Scientist: This site on the bacterial CRISPR-associated protein Csx16 mixes oily side chains, charges and exposed backbone. How can a binder cover the oily parts while satisfying the polar ones?

Target: MTRWFVTRHPGALEWARRRAILIDRRVAHLDAQDICAGDIVMGTLPFDLAAEICRRGAKFYSLVLTTDESQRGMPLSADDLEAAQARLQRYSINAMEDDDDL

Starting minibinder: MKIIASVLYSRKTGRFRRVKRGRKEKADAAIEEAKQLVRQNLDEFPESGKVDRVRIEVFDDEDQ

Structure prediction before any mutation:
């Protein structure tokens, strides 16, 4: 089991370090072919990649803000993330090719 | 860990459909969080439009 942290932002990495989150691999860009079933993937991913790692049996945790704060793609410092009560929330992402459910 | 809410998003229509698994404010809050995840994802990854439809299932963060 490998714990991946996917981010391009040093603030998110520092935030994770402050919270003593265990990280085996830190990458700016995740290659889904490196993911094994039972792996943990944390951070922010485009939905197609998130769906693919979930299909491969990984657990996906997105970095989300608990406090409803506005952000516009601006990088947040670790202090900003703490103030916004940032947390890792688990989601399962499934790509749909059939529109029976929509 | 249990799934407390499910949201379906269509990029073609821009619409959400929800399927509640639990009841009460936990499920409603989880649905709103999933919608925010979609908004954040579209802003940060414009190329994510390659996935036309996505189902997002939210897990309960039991006393952590």
């Amino acid at each position: 089991m490998t714990r991946w942290f996917v981010t391009r932002h040093p603030g998110a990495l520092e935030w994770a370090r402050r919270r003593a989150i265990l990280i085996d691999r830190r990458v700016a860009h995740l290659d889904a072919q490196d993911i094994c079933a039972g792996d943990i993937v944390m951070g922010t991913l485009p939905f197609d990649l998130a769906a693919e790692i979930c299909r491969r049996g990984a657990k996906f945790y997105s970095l989300v803000l608990t406090t409803d704060e506005s952000q516009r793609g601006m990088p947040l410092s670790a202090d900003d993330l703490e103030a916004a009560q940032a947390r890792l929330q688990r989601y399962s992402i499934n790509a749909m090719e059939d529109d029976d459910d929509l | 860990m249990k799934i407390i809410a499910s949201v379906l998003y269509s990029r073609k229509t821009g619409r959400f459909r929800r399927v509640k698994r639990g009841r009460k404010e936990k499920a409603d809050a989880a649905i709103e969080e999933a919608k925010q995840l979609v908004r954040q994802n579209l802003d940060e990854f414009p190329e994510s439009g390659k996935v036309d439809r996505v189902r997002i299932e939210v897990f309960d963060d039991e006393d952590q």

Colleague: We can compare substitutions against the parent sequence, the best design so far. All structures, and all gains, losses or ties in binding, are computed rather than measured. Substituted residues belong to the binder, and the partners they touch belong to the target.

Scientist: Take R55K+E57A. R55 and E57 pair their strand backbone with N94 and S92, and R55 touches M96.

Colleague: Predicted affinity is about the same, so the parent stays. Those contacts persist, probably because backbone pairing needs neither original side chain.

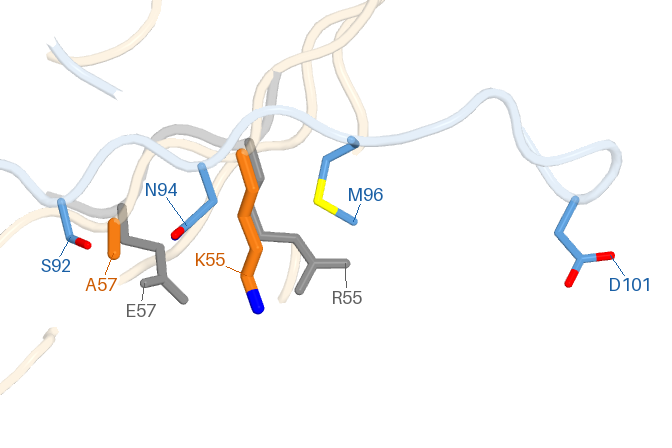
R55K+E57A near target S92, N94 and M96, with old side chains gray, new ones orange and target residues blue. Dashes in these pictures mark polar contacts in a single prediction; a bond that most other predictions lack is treated as absent in the text.

Scientist: And E33Y+F59L? Helical E33 forms a salt bridge with R87, while strand residue F59 lies against R90, Y91 and S92.

Colleague: The calculation gives a tie, and neither is kept. Y33 trades the bridge for packing on R87 and Q89, while L59 still covers R90 and Y91, which may suffice.

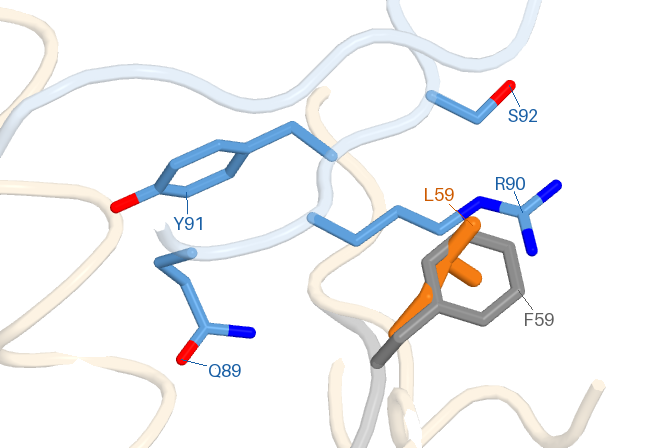
F59L beside target Q89 through S92.

Scientist: What about E33L+V54Q+E57Y+F59T, where strand residue V54 touches F47?

Colleague: It is predicted to bind more weakly. Q54 gains a hydrogen bond to D48, but T59 loses the ring's packing. Less hydrophobic cover is a plausible cause.

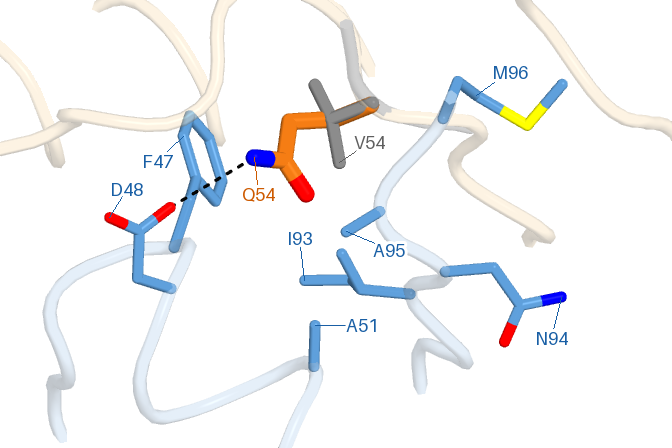
V54Q near target F47, D48 and I93.

Scientist: And S48F+D63L? Loop residue S48 touches P46, and D63 has no stable partner.

Colleague: Predicted affinity increases, making this the parent sequence. Binder L63 nestles against M42, Y61 and L88 and pairs backbones with L88. F48 finds no lasting contact, so the leucine seems the likelier contributor, though neither is tested alone.

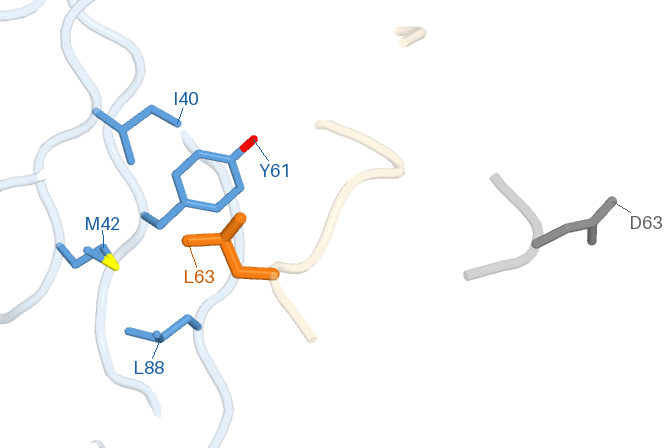
D63L near target M42, Y61 and L88, with the old binder overlaid on the new pose.

Scientist: Consider R39Y+N41Y+F45Y+E62I. R39 has no steady partner, N41 bonds to the L45 backbone, F45 covers T44 through P46, and E62 pairs with R87.

Colleague: The calculation disfavors it. Y45 keeps its contacts and Y41 packs more widely, but the backbone bond and salt bridge disappear, perhaps outweighing that gain.

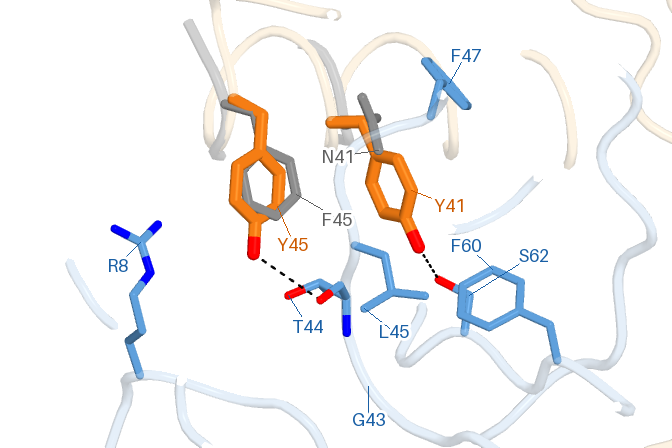
N41Y+F45Y near target T44, L45, F47 and S62.

Scientist: What of E44L+R55Q+F59S? Helical E44 forms a salt bridge with R8.

Colleague: Predicted affinity decreases. L44 touches T44 and M74 instead, and S59 loses its hold on the target strand. A new hydrogen bond from Q55 to N94 apparently cannot compensate.

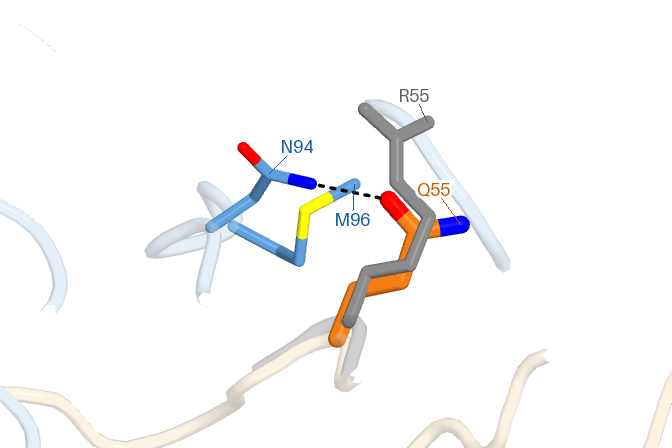
R55Q beside target N94 and M96.

Scientist: And I4L+R55E? I4 lacks a steady contact, while R55 rests on M96.

Colleague: Predicted binding hardly changes, so the parent stays. E55 leaves M96 but retains backbone pairing with N94, which probably matters more.

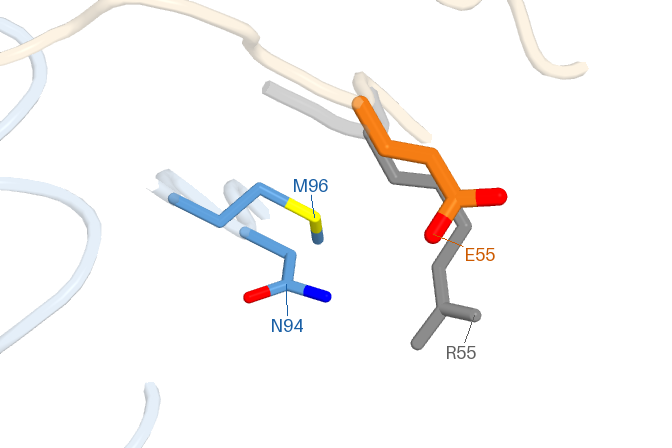
R55E beside target N94 and M96.

Scientist: How about E57N+D60E? E57 lies against S92, and loop residue D60 has no regular partner.

Colleague: The calculation has no preference, and neither is carried forward. N57 hydrogen-bonds to S92 and N94, but binder D61 loses target Y61, possibly cancelling the benefit.

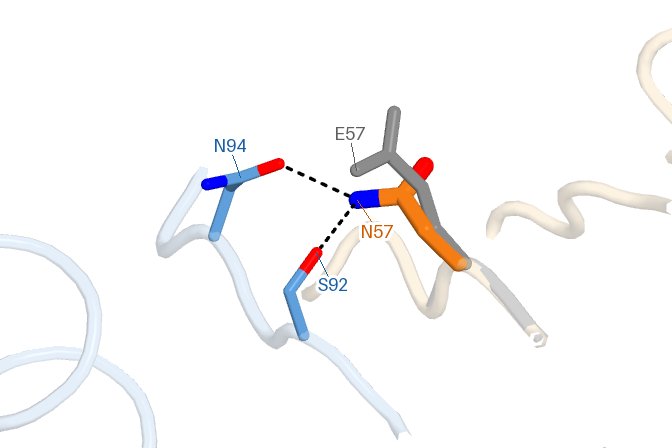
E57N beside target S92 and N94.

Scientist: And L37A+R55M? Helical L37 contacts the rings of F47 and Y91.

Colleague: Predicted affinity holds level, leaving the parent in place. M55 still touches M96, while A37 keeps only Y91. The contacts don't explain why that loss is tolerated.

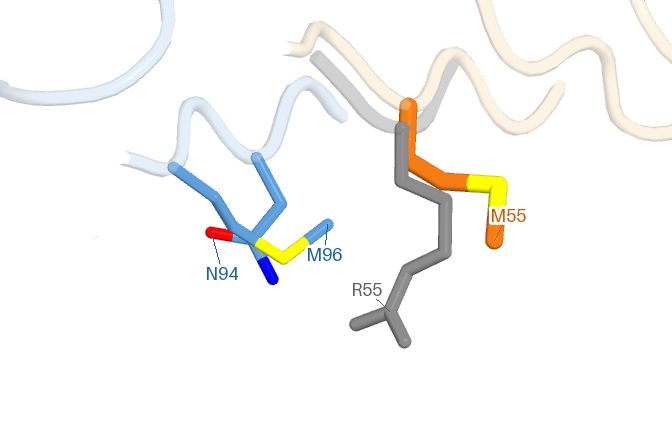
R55M beside target N94 and M96.

Scientist: Next is E33A+Q40R+E62Q. Both glutamates form salt bridges with R87. Q40 touches V64 and bonds to the backbone of target L63 and L65.

Colleague: This is predicted to bind more tightly and becomes the parent. A33 meets Y91, R40 reaches M74 while still bonding to target L63, and Q62 stays against R87 and Q89. Binder Q36 also gains V64 and L65, so the helix may sit better despite the lost bridges.

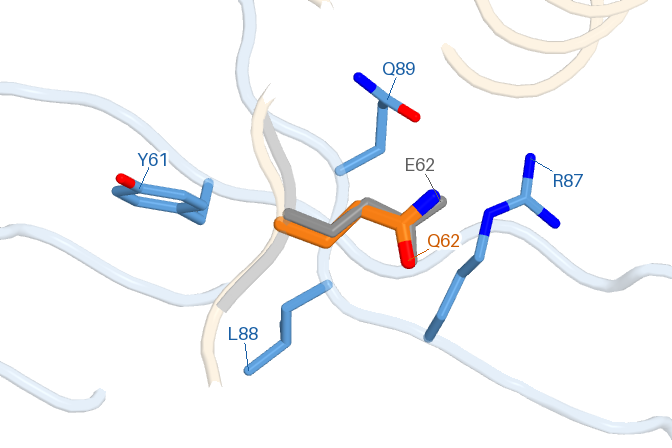
E62Q near target R87 and Q89.

Scientist: What about L8I+N41Q+R55E+E57N? L8 touches M96 and L102, N41 bonds to the F47 backbone, and the others pair with N94 and S92.

Colleague: The calculation favors it, and all four enter the parent sequence. I8 only grazes M96, but Q41 bonds to the backbones of both L45 and F47, while E55 and N57 add hydrogen bonds to N94 and S92. Binder G49 also pairs with D48, and binder K12 with D98. This polar network may explain the gain, although R55E and E57N each appear in an earlier tied round.

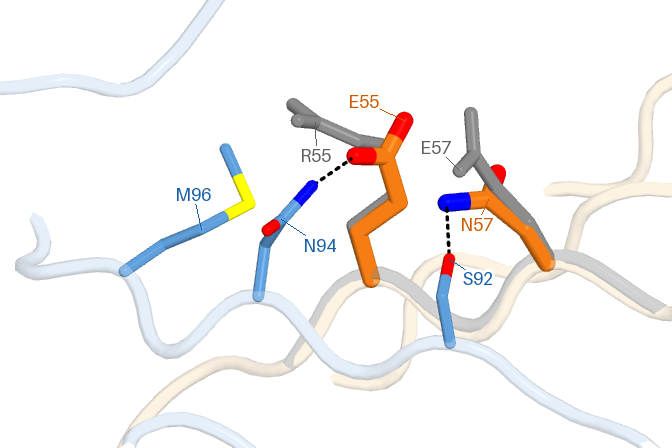
R55E+E57N along target S92, N94 and M96.

Scientist: And E44L+V51A+N57H? E44 pairs with R8, loop residue V51 touches F47, D48 and A95, and N57 bonds to S92.

Colleague: Predicted affinity decreases sharply. A51 reaches only A95, L44 cannot form the salt bridge, and H57 loses the side-chain bond to S92. These losses probably add up.

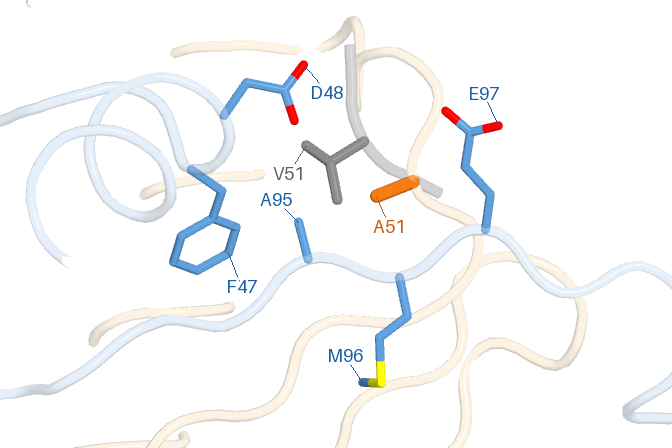
V51A near target F47, D48 and A95.

Scientist: Consider L37F+R40E+F45M. L37 touches F47 and Y91, R40 holds target L63 and M74, and F45 covers T44 through P46.

Colleague: It is strongly disfavored by the calculation. F37 shifts from Y91 toward L45 and I93, E40 loses both partners, and M45 keeps only P46. Binder A33 and Q36 lose bonds too, suggesting a displaced helix.

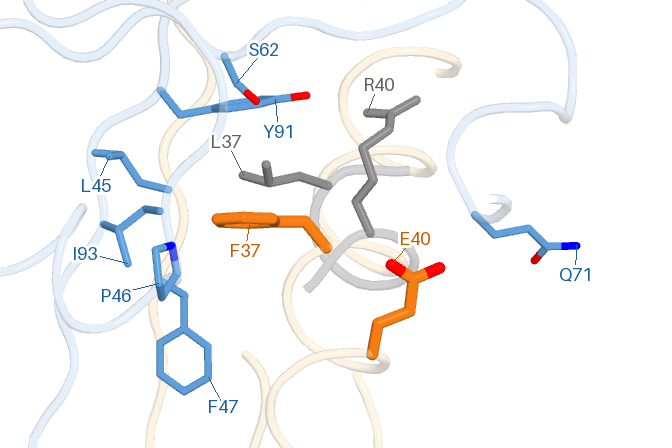
L37F+R40E near target F47, Q71, Y91 and I93.

Scientist: What of L37Y+E44T+G49Y+Q64W? Besides the L37 and E44 contacts, G49 pairs backbones with D48, and Q64 brushes R19 and I21.

Colleague: It is predicted to bind much more weakly. Y37 adds I93 and W64 rests on R19, but positions 44 and 49 disengage. Binder A33 and Q36 again lose bonds, so a ring at 37 may crowd the helix.

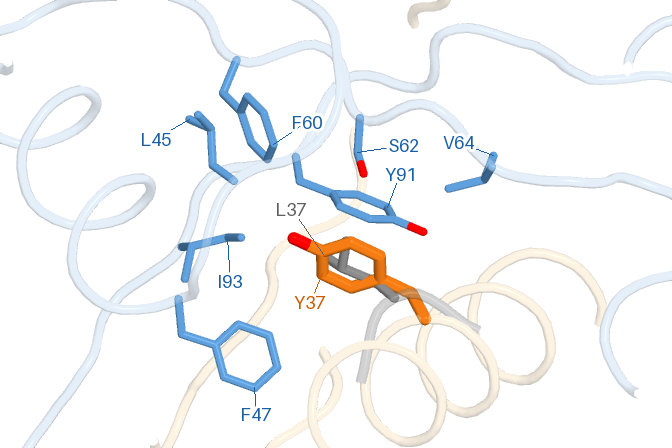
L37Y near target F47, Y91 and I93.

Scientist: And A33E+R40Q+N57E+F59L? The first three hydrogen-bond to target Y91, L63 and S92, respectively, and F59 spans R90 through S92.

Colleague: Predicted affinity falls steeply. E33 regains R87, but Q40 makes only glancing contact, E57 loses the side-chain bond, and L59 packs on R90 alone. Loosening helix and strand together is a likely cause.

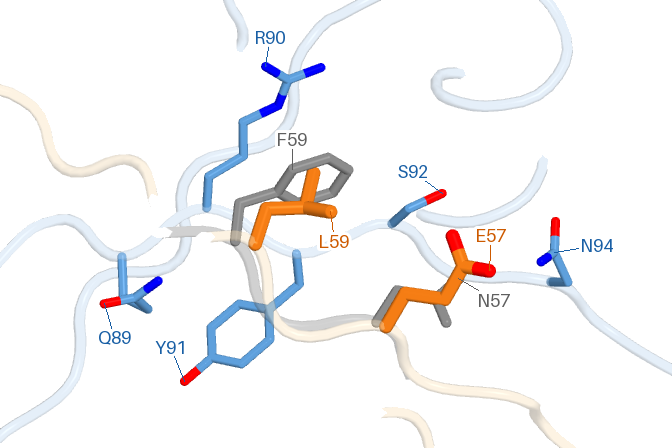
N57E+F59L along target R90, Y91 and S92.

Scientist: How about L37G+Q41M+R53F? L37 and Q41 both contact F47, and strand residue R53 pairs with M96.

Colleague: The calculation heavily disfavors it. F53 adds D98 and L102, but G37 scarcely reaches the target, and M41 loses glutamine's bonds to the backbone. Glycine may also destabilize the helix.

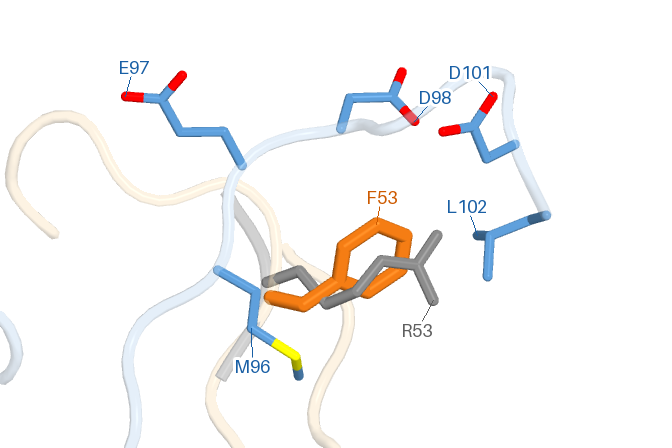
R53F near target M96, D98 and L102.

Scientist: And L37I+V51L+F59Y? All three original residues touch F47, Y91 or both.

Colleague: Weaker binding is predicted. Each keeps its partners, and Y59 adds a bond to S92, but binder K12 and G49 lose contacts. Altered shape may be responsible, though the contacts don't settle it.

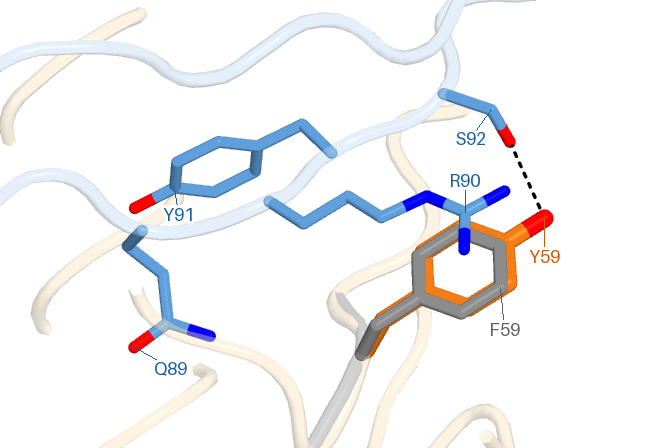
F59Y beside target Q89 through S92.

Scientist: What about E44D+L63D? E44 pairs with R8, and binder L63 sits against M42, Y61 and L88.

Colleague: Predicted affinity decreases. D44 keeps the charge but seems too short to reach R8. D63 merely skims Y61, probably because a carboxylate suits that oily patch poorly.

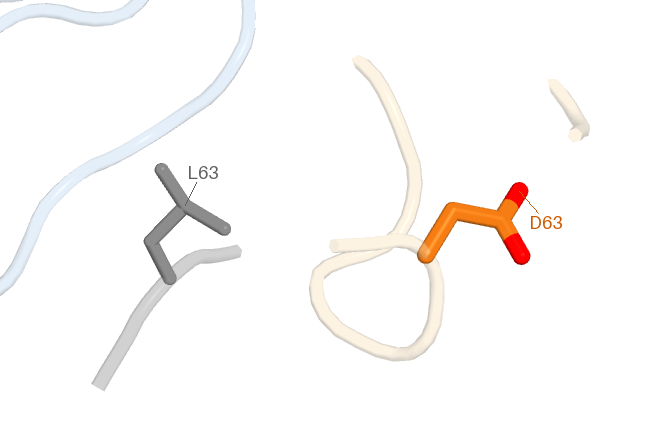
L63D, with the old binder overlaid on the new pose.

Scientist: And Q41I+R53H? Q41 bonds to the L45 and F47 backbones, while R53 lies along M96.

Colleague: This is predicted to bind more weakly. H53 retains M96 and adds D98. I41 still touches P46 and F47, but its side chain cannot hydrogen-bond, a plausible cost.

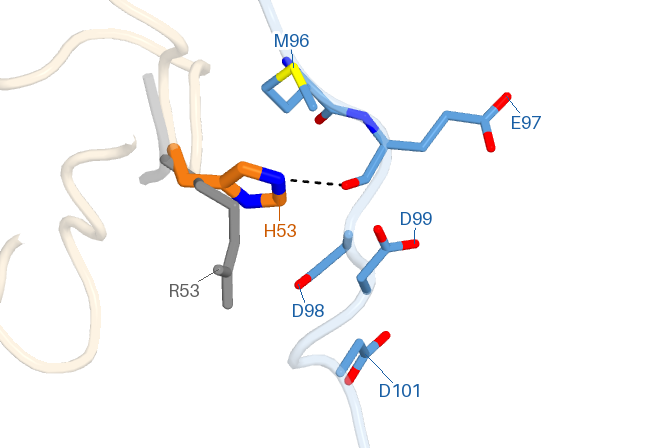
R53H near target M96 and D98.

Scientist: Which design comes out best?

Colleague: The parent carrying L8I+E33A+Q40R+N41Q+S48F+R55E+E57N+E62Q+D63L. It is predicted to bind far more tightly than the start, with a confidently modelled interface.

Its sequence: MKIIASVIYSRKTGRFRRVKRGRKEKADAAIEAAKQLVRRQLDEFPEFGKVDRVEINVFDDQLQ

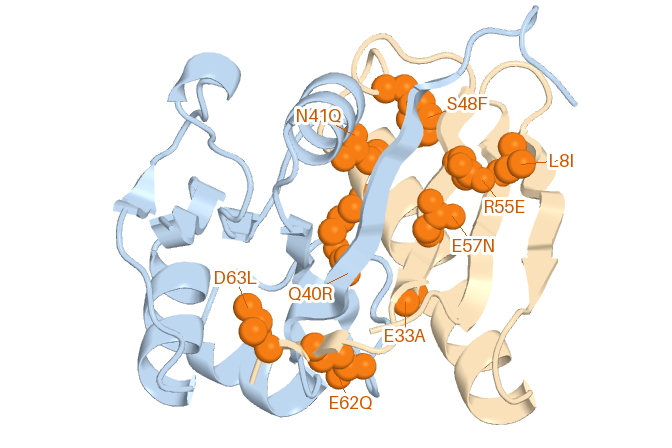
The final complex, with the target pale blue, the binder pale orange and substituted side chains as orange spheres.

Scientist: So what does this target want from a binder?

Colleague: The predictions favor a binder strand paired with target R90 through M96, with phenylalanine at binder position 59 and leucine at 63 for hydrophobic cover. Binder positions 55 and 57 are more tolerant, probably because their backbones do the pairing. Around target F47, the favored binder residues are L37, F45, V51 and V54, with an amide at 41 to bond exposed backbone. The preferred helix also carries A33, R40 and a glutamate at 44 that reaches target R8.

The calculation disfavors binders with rings or glycine at 37, small polar residues at 59, aspartate at 63, or no amide at 41 or glutamate at 44. Because every round combines substitutions, each of these individual preferences remains an inference.